We start with a 71-residue helical minibinder, modelled against a DinB-like domain-containing protein from the Terrabacteria group. Every structure and binding outcome we discuss is computed, and none is measured.

Here is the target: MNRVYLEFGPKKVFACSLDWPGWCRVAKGEQPAVDLLTDYVPRYRVIAERAGLTFEPGPPEIVERLPGGTSTDFGAPEARPEADHEPLDAERAGRDVAVLRAAWELFDEVVAVSPEELRKGPRGGGRDLTKIYHHVVDAERSYARKVGVRHKPYTSRQDRDAMRDELAEVLSRPWEPPAVTAWPPRYAVRKLAWHVIDHLWEIEDRREG

And here is the starting binder: DPEDYLFLAQDIVNYVLQEEDYDADLNRAAENAIDYALKVVSDPDSSEEEVEEAVKDAKKFMKKYIKRYRQ

Predicted starting complex, target first:
């Protein structure tokens, strides 16, 4: 199953999977975004299978069309579908968190094997590995606060891992609306997964330079 | 939290840096504005007013940055 929502910015459209957290792509137009999402099936399969899941999503089914905003046009999704306010049982919550944990593991593996200097854009732009790493882990701590998980800036890998473990535990619980935190857990898992996956794919794409 | 916008701003700039047509000087200036604001936000000696001002200044710069790339 692959229920997809579309998020419309002024110039670009995200196609985002509701059933597969972090599987989303942005393009100039609705059909190009859906096509690009489909092109990423082999790359997302790596994450899903690391999570112990069979990745046979089938054709996308568009279930919502939502306004985005300025960040949408710049590759950062911000829309909150109505599905995020539905009750969430422990089995589905645990499955979505398994995807998030797989993404964390793959991100760490990609970082461990990648050079510090990454391929630059045509005019020399782009962040190197250490800056991407810190951006990802710092933003992750910020997102965790949206579901009530609060940690100080990390001084060690162990501090980061402790936050990730607490975050995963909170997000794997069954849940009933309405949200008492800024983000409902389904949105939080999708946002966390998108951010770490988008950057692990960025590193993979740029390490070949 | 004040740093939430700054992490979003980092993602916006990073997205532009991966595009074929970008302005290296404008991008460097944007990165510097964001990095300065993050330093102010993370400094325990910063007042709430200093934090608010640094984030506001970064937002103002990002508005100009976004406008340049929305054309």
């Amino acid at each position: 199953m692959n229920r997809v929502y579309l998020e419309f910015g002024p110039k670009k459209v995200f196609a985002c999977s509701l059933d597969w957290p972090g599987w989303c792509r942005v393009a100039k137009g609705e059909q190009p975004a859906v096509d690009l999402l489909t092109d990423y099936v082999p790359r997302y399969r790596v994450i899903a299978e690391r999570a112990g899941l069979t990745f046979e999503p089938g054709p996308p089914e568009i279930v919502e069309r939502l306004p985005g905003g300025t960040s949408t046009d710049f590759g950062a999704p911000e829309a909150r579908p109505e599905a995020d306010h539905e009750p969430l049982d422990a089995e589905r919550a645990g499955r979505d968190v398994a995807v998030l944990r797989a993404a964390w593991e793959l991100f760490d593996e990609v970082v461990a094997v990648s050079p510090e200097e990454l391929r630059k854009g045509p005019r020399g732009g782009g962040r190197d590995l250490t800056k991407i790493y810190h951006h990802v882990v710092d933003a992750e701590r910020s997102y965790a606060r949206k579901v009530g998980v609060r940690h100080k800036p990390y001084t060690s890998r162990q501090d980061r891992d402790a936050m990730r473990d607490e975050l995963a535990e909170v997000l794997s619980r069954p849940w009933e609306p309405p949200a008492v935190t800024a983000w409902p857990p389904r949105y939080a898992v999708r946002k966390l997964a998108w951010h770490v996956i988008d950057h692990l794919w960025e590193i993979e794409d740029r390490r070949e330079g | 939290d004040p740093e939430d916008y700054l992490f979003l701003a980092q993602d916006i700039v990073n997205y532009v840096l991966q595009e074929e047509d970008y302005d290296a000087d404008l991008n460097r200036a944007a990165e510097n504005a964001i990095d300065y604001a993050l330093k102010v936000v993370s400094d325990p000696d910063s007042s709430e007013e200093e934090v608010e001002e640094a984030v506001k200044d970064a937002k103002k710069f990002m508005k100009k940055y976004i406008k340049r790339y929305r054309q």

The binder's first helix makes most of the contacts. Its acidic beginning faces target Arg141, Arg145 and Lys146, and its middle meets a cluster of target histidines. Binder Ile12, Tyr15 and Val16 join the third helix around target Phe74. Each candidate is made from the best design so far, which we call the parent.

## Candidate 1: I66S and Y69M

In the binder's third helix, Ile66 and Tyr69 both rest against target Phe74, and Ile66 also touches target Thr70. Consider I66S with Y69M, a pair predicted to worsen binding greatly. No reliable pose emerges, so we can only suspect that Phe74 loses needed hydrophobic cover. We keep the parent.

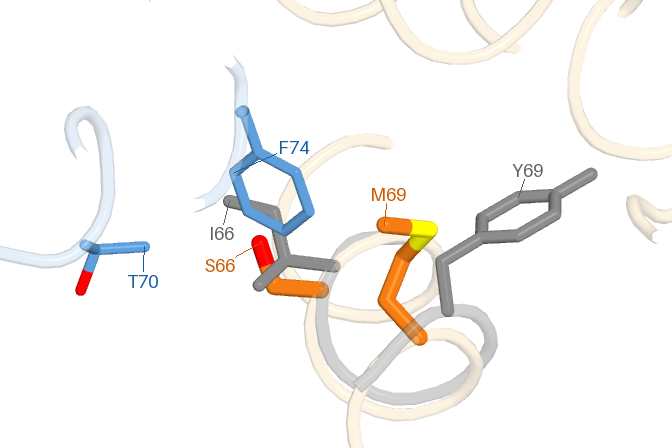
I66S and Y69M beside target Thr70 and Phe74, with old side chains gray, new ones orange and target residues blue. Each close-up shows one of several predicted models, with close polar atoms joined by dashes; the text goes by what most predictions agree on, which may be fewer bonds.

## Candidate 2: Q18M and R70S

Binder Gln18, in the first helix, grazes target Glu202, while Arg70, in the third, lies against target Pro10 and Phe74. With Q18M and R70S, the predicted grip tightens, and this becomes the parent.

Met18 settles against target Lys120, Gly121 and Arg206, while Ser70 keeps only a backbone hydrogen bond to target Lys11. Methionine's flexible, nonpolar chain may suit that surface, but we cannot credit either mutation alone.

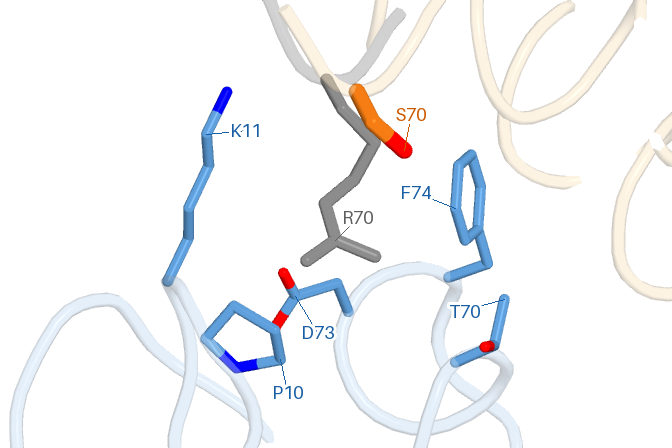
R70S near target Pro10, Lys11 and Phe74.

## Candidate 3: L17E and M18D

Binder Leu17 lies on target Gly125 and Gly126, and Met18 touches the same glycine-rich loop. With L17E and M18D making both acidic, predicted recognition is essentially intact, and the parent stays.

Asp18 loses most of methionine's contact. Glu17 hydrogen-bonds to the backbone of Gly126 but approaches the like charge of target Glu202. Gains and losses may cancel.

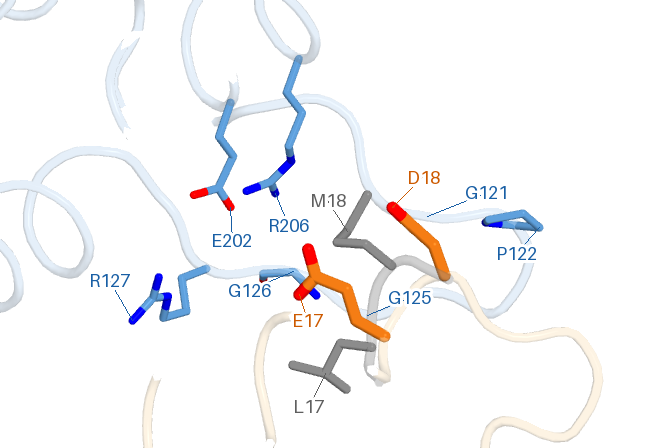
L17E and M18D near target Gly121, Gly126 and Glu202.

## Candidate 4: Q10V and S70Y

Binder Gln10 hydrogen-bonds to target His135, and Ser70 has its backbone bond to target Lys11. Consider Q10V with S70Y, which is expected to leave binding about the same.

Val10 scarcely reaches His135, while Tyr70 meets target Pro10, Lys11 and Asp73, hydrogen-bonding to the aspartate. This may be an even trade, although the whole binder also shifts. Neither mutation is kept.

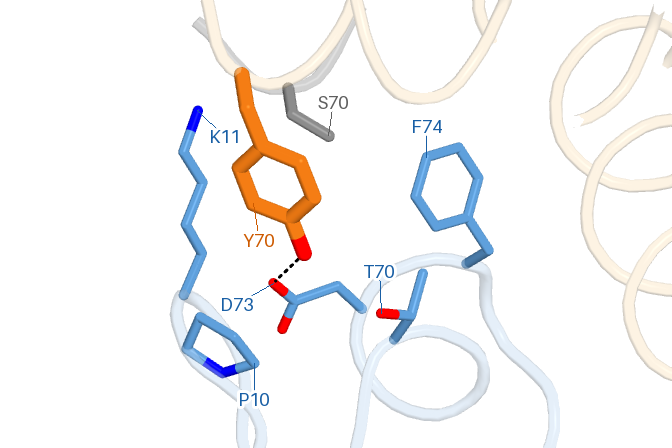
S70Y beside target Pro10, Lys11 and Asp73.

## Candidate 5: Y15A

Now take binder Tyr15, which covers target Phe74 and Gly75 and hydrogen-bonds to target Lys12. The modelled grip of the Y15A variant loosens, so tyrosine stays.

Alanine still touches Phe74, but the other contacts go. The site probably benefits from both a broad ring and a hydroxyl that reaches the lysine.

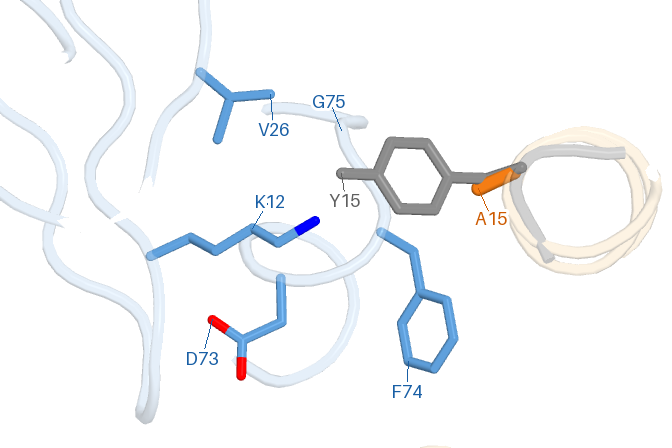
Y15A near target Lys12, Phe74 and Gly75.

## Candidate 6: I12Y

One helical turn back, binder Ile12 also leans on target Phe74. In the I12Y variant, predicted recognition is poorer, and we keep the parent.

Tyrosine still reaches Phe74, but binder Tyr15 and Val16 come away from it, and Tyr15 loses its bond to target Lys12. The larger ring seems to crowd out its neighbours.

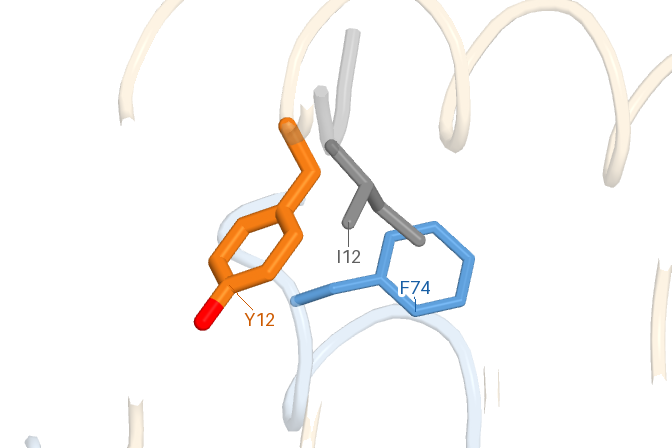
I12Y beside target Phe74.

## Candidate 7: D4E

Early in the first helix, binder Asp4 hydrogen-bonds to target Ser142 and forms a salt bridge with target Lys146. Consider D4E, which is predicted to improve binding and gives us a new parent.

Glutamate gives up the serine bond, keeps the salt bridge and now lies against Lys146. The charge is unchanged, so the extra methylene's reach is the likely benefit.

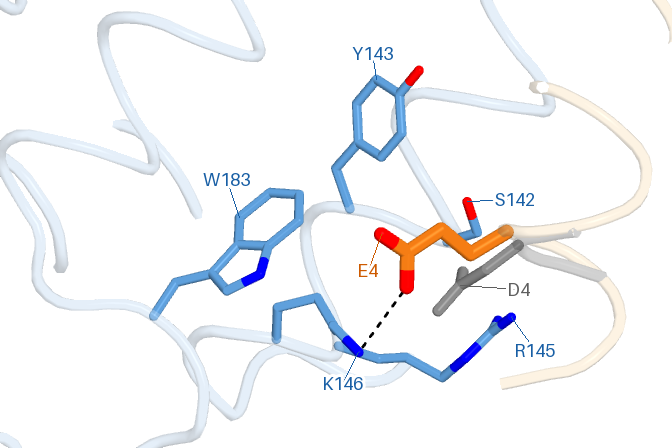
D4E near target Ser142 and Lys146.

## Candidate 8: F7L and L17S

Binder Phe7 sits on a target helix at Asp138, Ala139 and Ser142, while Leu17 sits on the target's glycine-rich loop. With F7L and L17S, the computed grip tightens, and we carry both forward.

Leu7 trades Ser142 for target His135, and Ser17 hydrogen-bonds to the backbone of target Gly126. Binder Asn14 also gains a bond to target Arg127. Glycines leave backbone accessible to a small polar partner, which may help, but either mutation could be responsible.

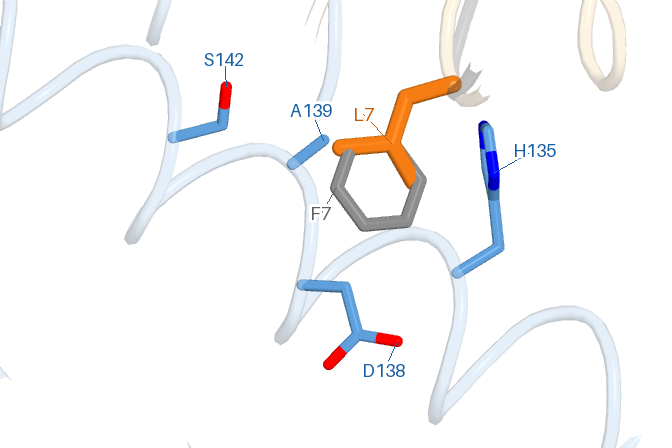
F7L among target His135, Asp138, Ala139 and Ser142.

## Candidate 9: I12H

We return to binder Ile12 and its nonpolar contact with target Phe74. In the I12H variant, predicted recognition is far poorer, so isoleucine stays.

Histidine touches Phe74 and even hydrogen-bonds to its backbone, yet binder Tyr15 again lets go of target Lys12 and Phe74. As with tyrosine, a polar ring here appears to disrupt the surrounding cluster.

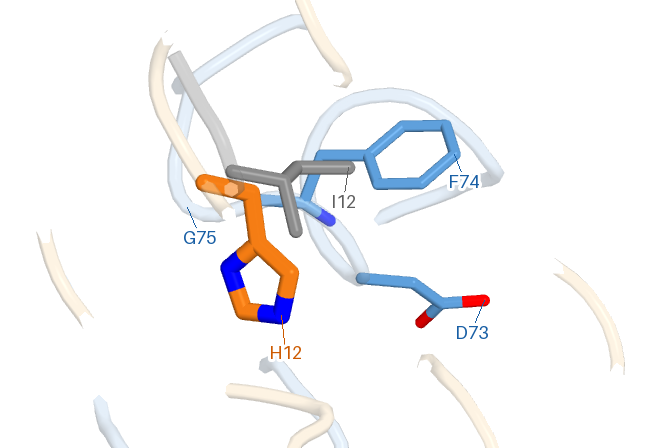
I12H beside target Asp73, Phe74 and Gly75.

## Candidate 10: D1Y and D11N

Binder Asp1 forms a salt bridge with target Arg145, and Asp11 hydrogen-bonds to target His135, His195 and His199. Consider D1Y with D11N, which is predicted to weaken binding sharply. The parent stands.

Tyr1 rests on target Arg145 and Lys146 without a salt bridge, and Asn11 keeps the histidine bonds. Lost negative charge is a plausible cause, though we cannot say at which position.

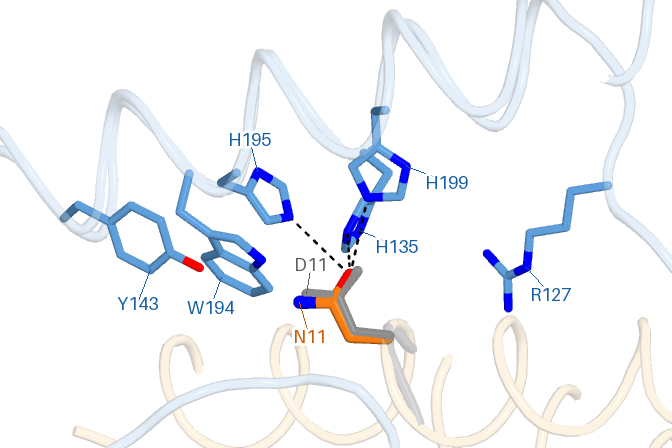
D11N among target His135, His195 and His199.

## Candidate 11: S17Y

Binder Ser17 touches target Gly125 and bonds to the backbone of Gly126. The modelled grip of the S17Y variant neither tightens nor loosens appreciably, so we keep serine.

Tyrosine loses that bond but lies across both glycines, and binder Tyr22 gains hydrogen bonds to the loop's backbone. This loop apparently accepts quite different partners.

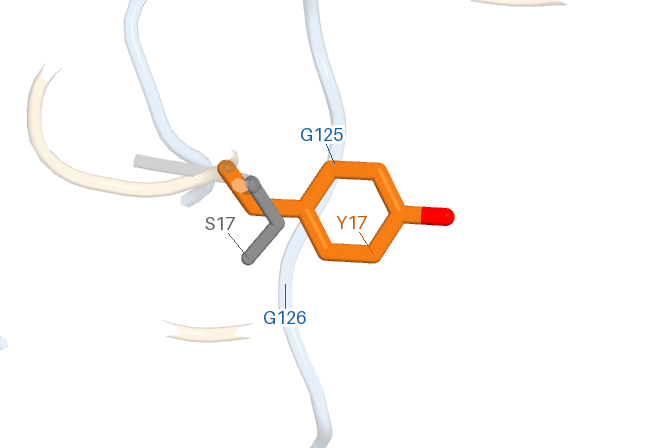
S17Y beside target Gly125 and Gly126.

## Candidate 12: L7N and I12L

Binder Leu7 contacts target His135, Asp138 and Ala139, while Ile12 meets target Phe74. With L7N and I12L, computed recognition is poorer, and neither is kept.

Asn7 leaves His135 and hydrogen-bonds to target Ser142. Leu12 keeps Phe74 and touches target Ser71, which binder Leu8 no longer does. The cost could lie in polarity at position 7, altered branching at 12, or both.

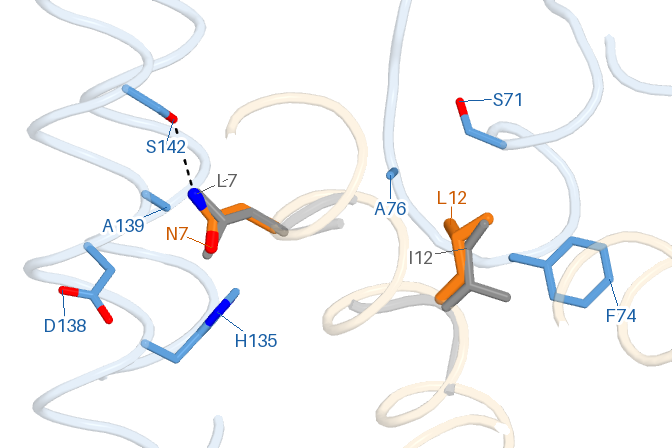
L7N and I12L near target Ser71, Phe74, His135 and Ser142.

## Candidate 13: E3Y and Q10N

Binder Glu3 forms salt bridges with target Arg141 and Arg145, and Gln10 bonds to target His135. With E3Y and Q10N, the predicted grip loosens greatly, and the parent stays.

Tyr3 hydrogen-bonds to target Asp138 and Arg141 but has no charge to pair with the arginines. The shorter Asn10 touches His135 without bonding to it. Either loss could matter.

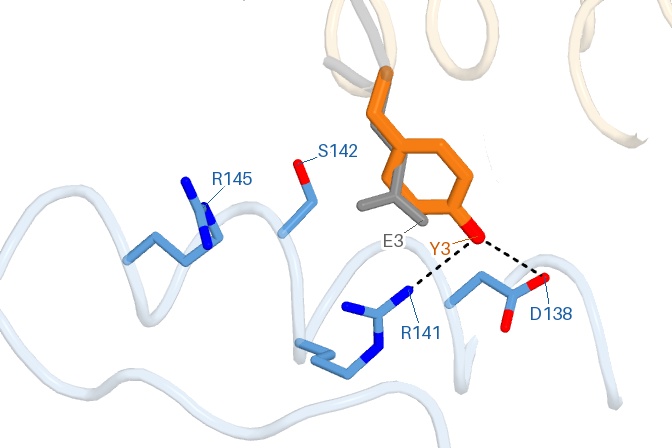
E3Y near target Asp138, Arg141 and Arg145.

## Candidate 14: E4Q

Binder Glu4 lies against target Lys146 and pairs with its charge. In the E4Q variant, predicted recognition is about the same, and we retain glutamate.

Glutamine hydrogen-bonds to Lys146 and touches target Tyr143. Since it is neutral and of similar length, this supports the idea that reach matters more than charge here.

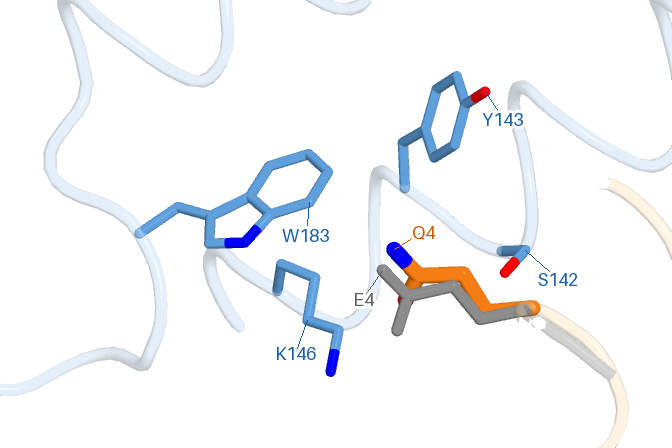
E4Q beside target Tyr143 and Lys146.

## Candidate 15: D11L and E19D

Binder Asp11 bonds to the target's histidine cluster, while Glu19, in a binder loop, only brushes target Pro122 and Arg123. Consider D11L with E19D, a pair expected to make binding far worse. We keep the parent.

Leu11 contacts target Ala76 and Trp194 instead of the histidines, and Asp19 remains peripheral. The lost hydrogen bonds are the likelier cause, although the mutations are not tested separately.

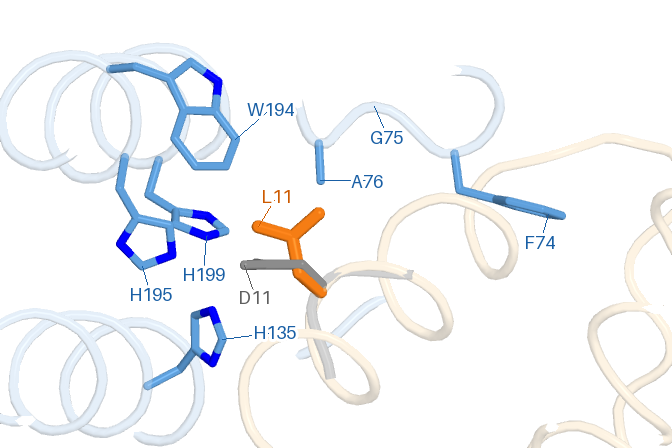
D11L near target Ala76, His135, Trp194, His195 and His199.

## What this target wants

The best design overall carries D4E, F7L, L17S, Q18M and R70S. It has a confidently modelled interface and is predicted to bind far better than the start.

Here is its sequence: DPEEYLLLAQDIVNYVSMEEDYDADLNRAAENAIDYALKVVSDPDSSEEEVEEAVKDAKKFMKKYIKRYSQ

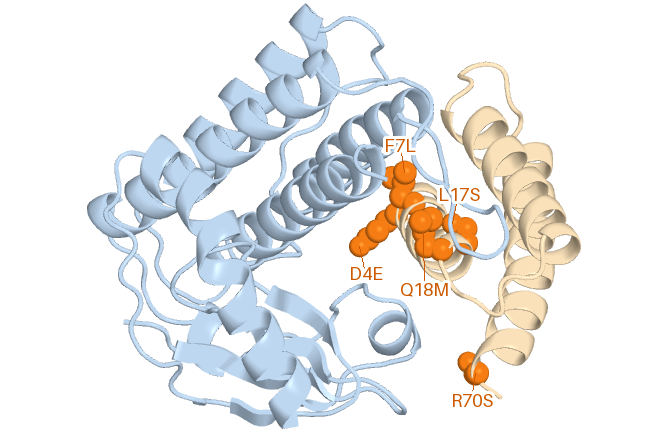
The final complex, with the target pale blue, the binder pale orange and side chains that differ from the start as orange spheres.

The predictions favor a first helix whose chemistry changes along its length. It begins with acids, binder Asp1 and Glu3, facing the target's arginines. Position 4 prefers a longer polar side chain, glutamate or glutamine, to reach target Lys146. In the middle, the favored set is binder Leu7, Gln10 and Asp11 around target His135, with Asp11 also bonding to target His195 and His199. Except at position 4, that evidence comes from paired mutations.

Around target Phe74, the predictions favor isoleucine at binder position 12 and tyrosine at 15, probably supported by Ile66 and Tyr69. Binder position 17 is tolerant, and 18 and 70 may be too.

They argue against polar rings at position 12, trimming Tyr15 or the third helix's cover of Phe74, and probably against removing the acids at 1, 3 and 11. A new hydrogen bond at one position may not repay what its neighbours lose.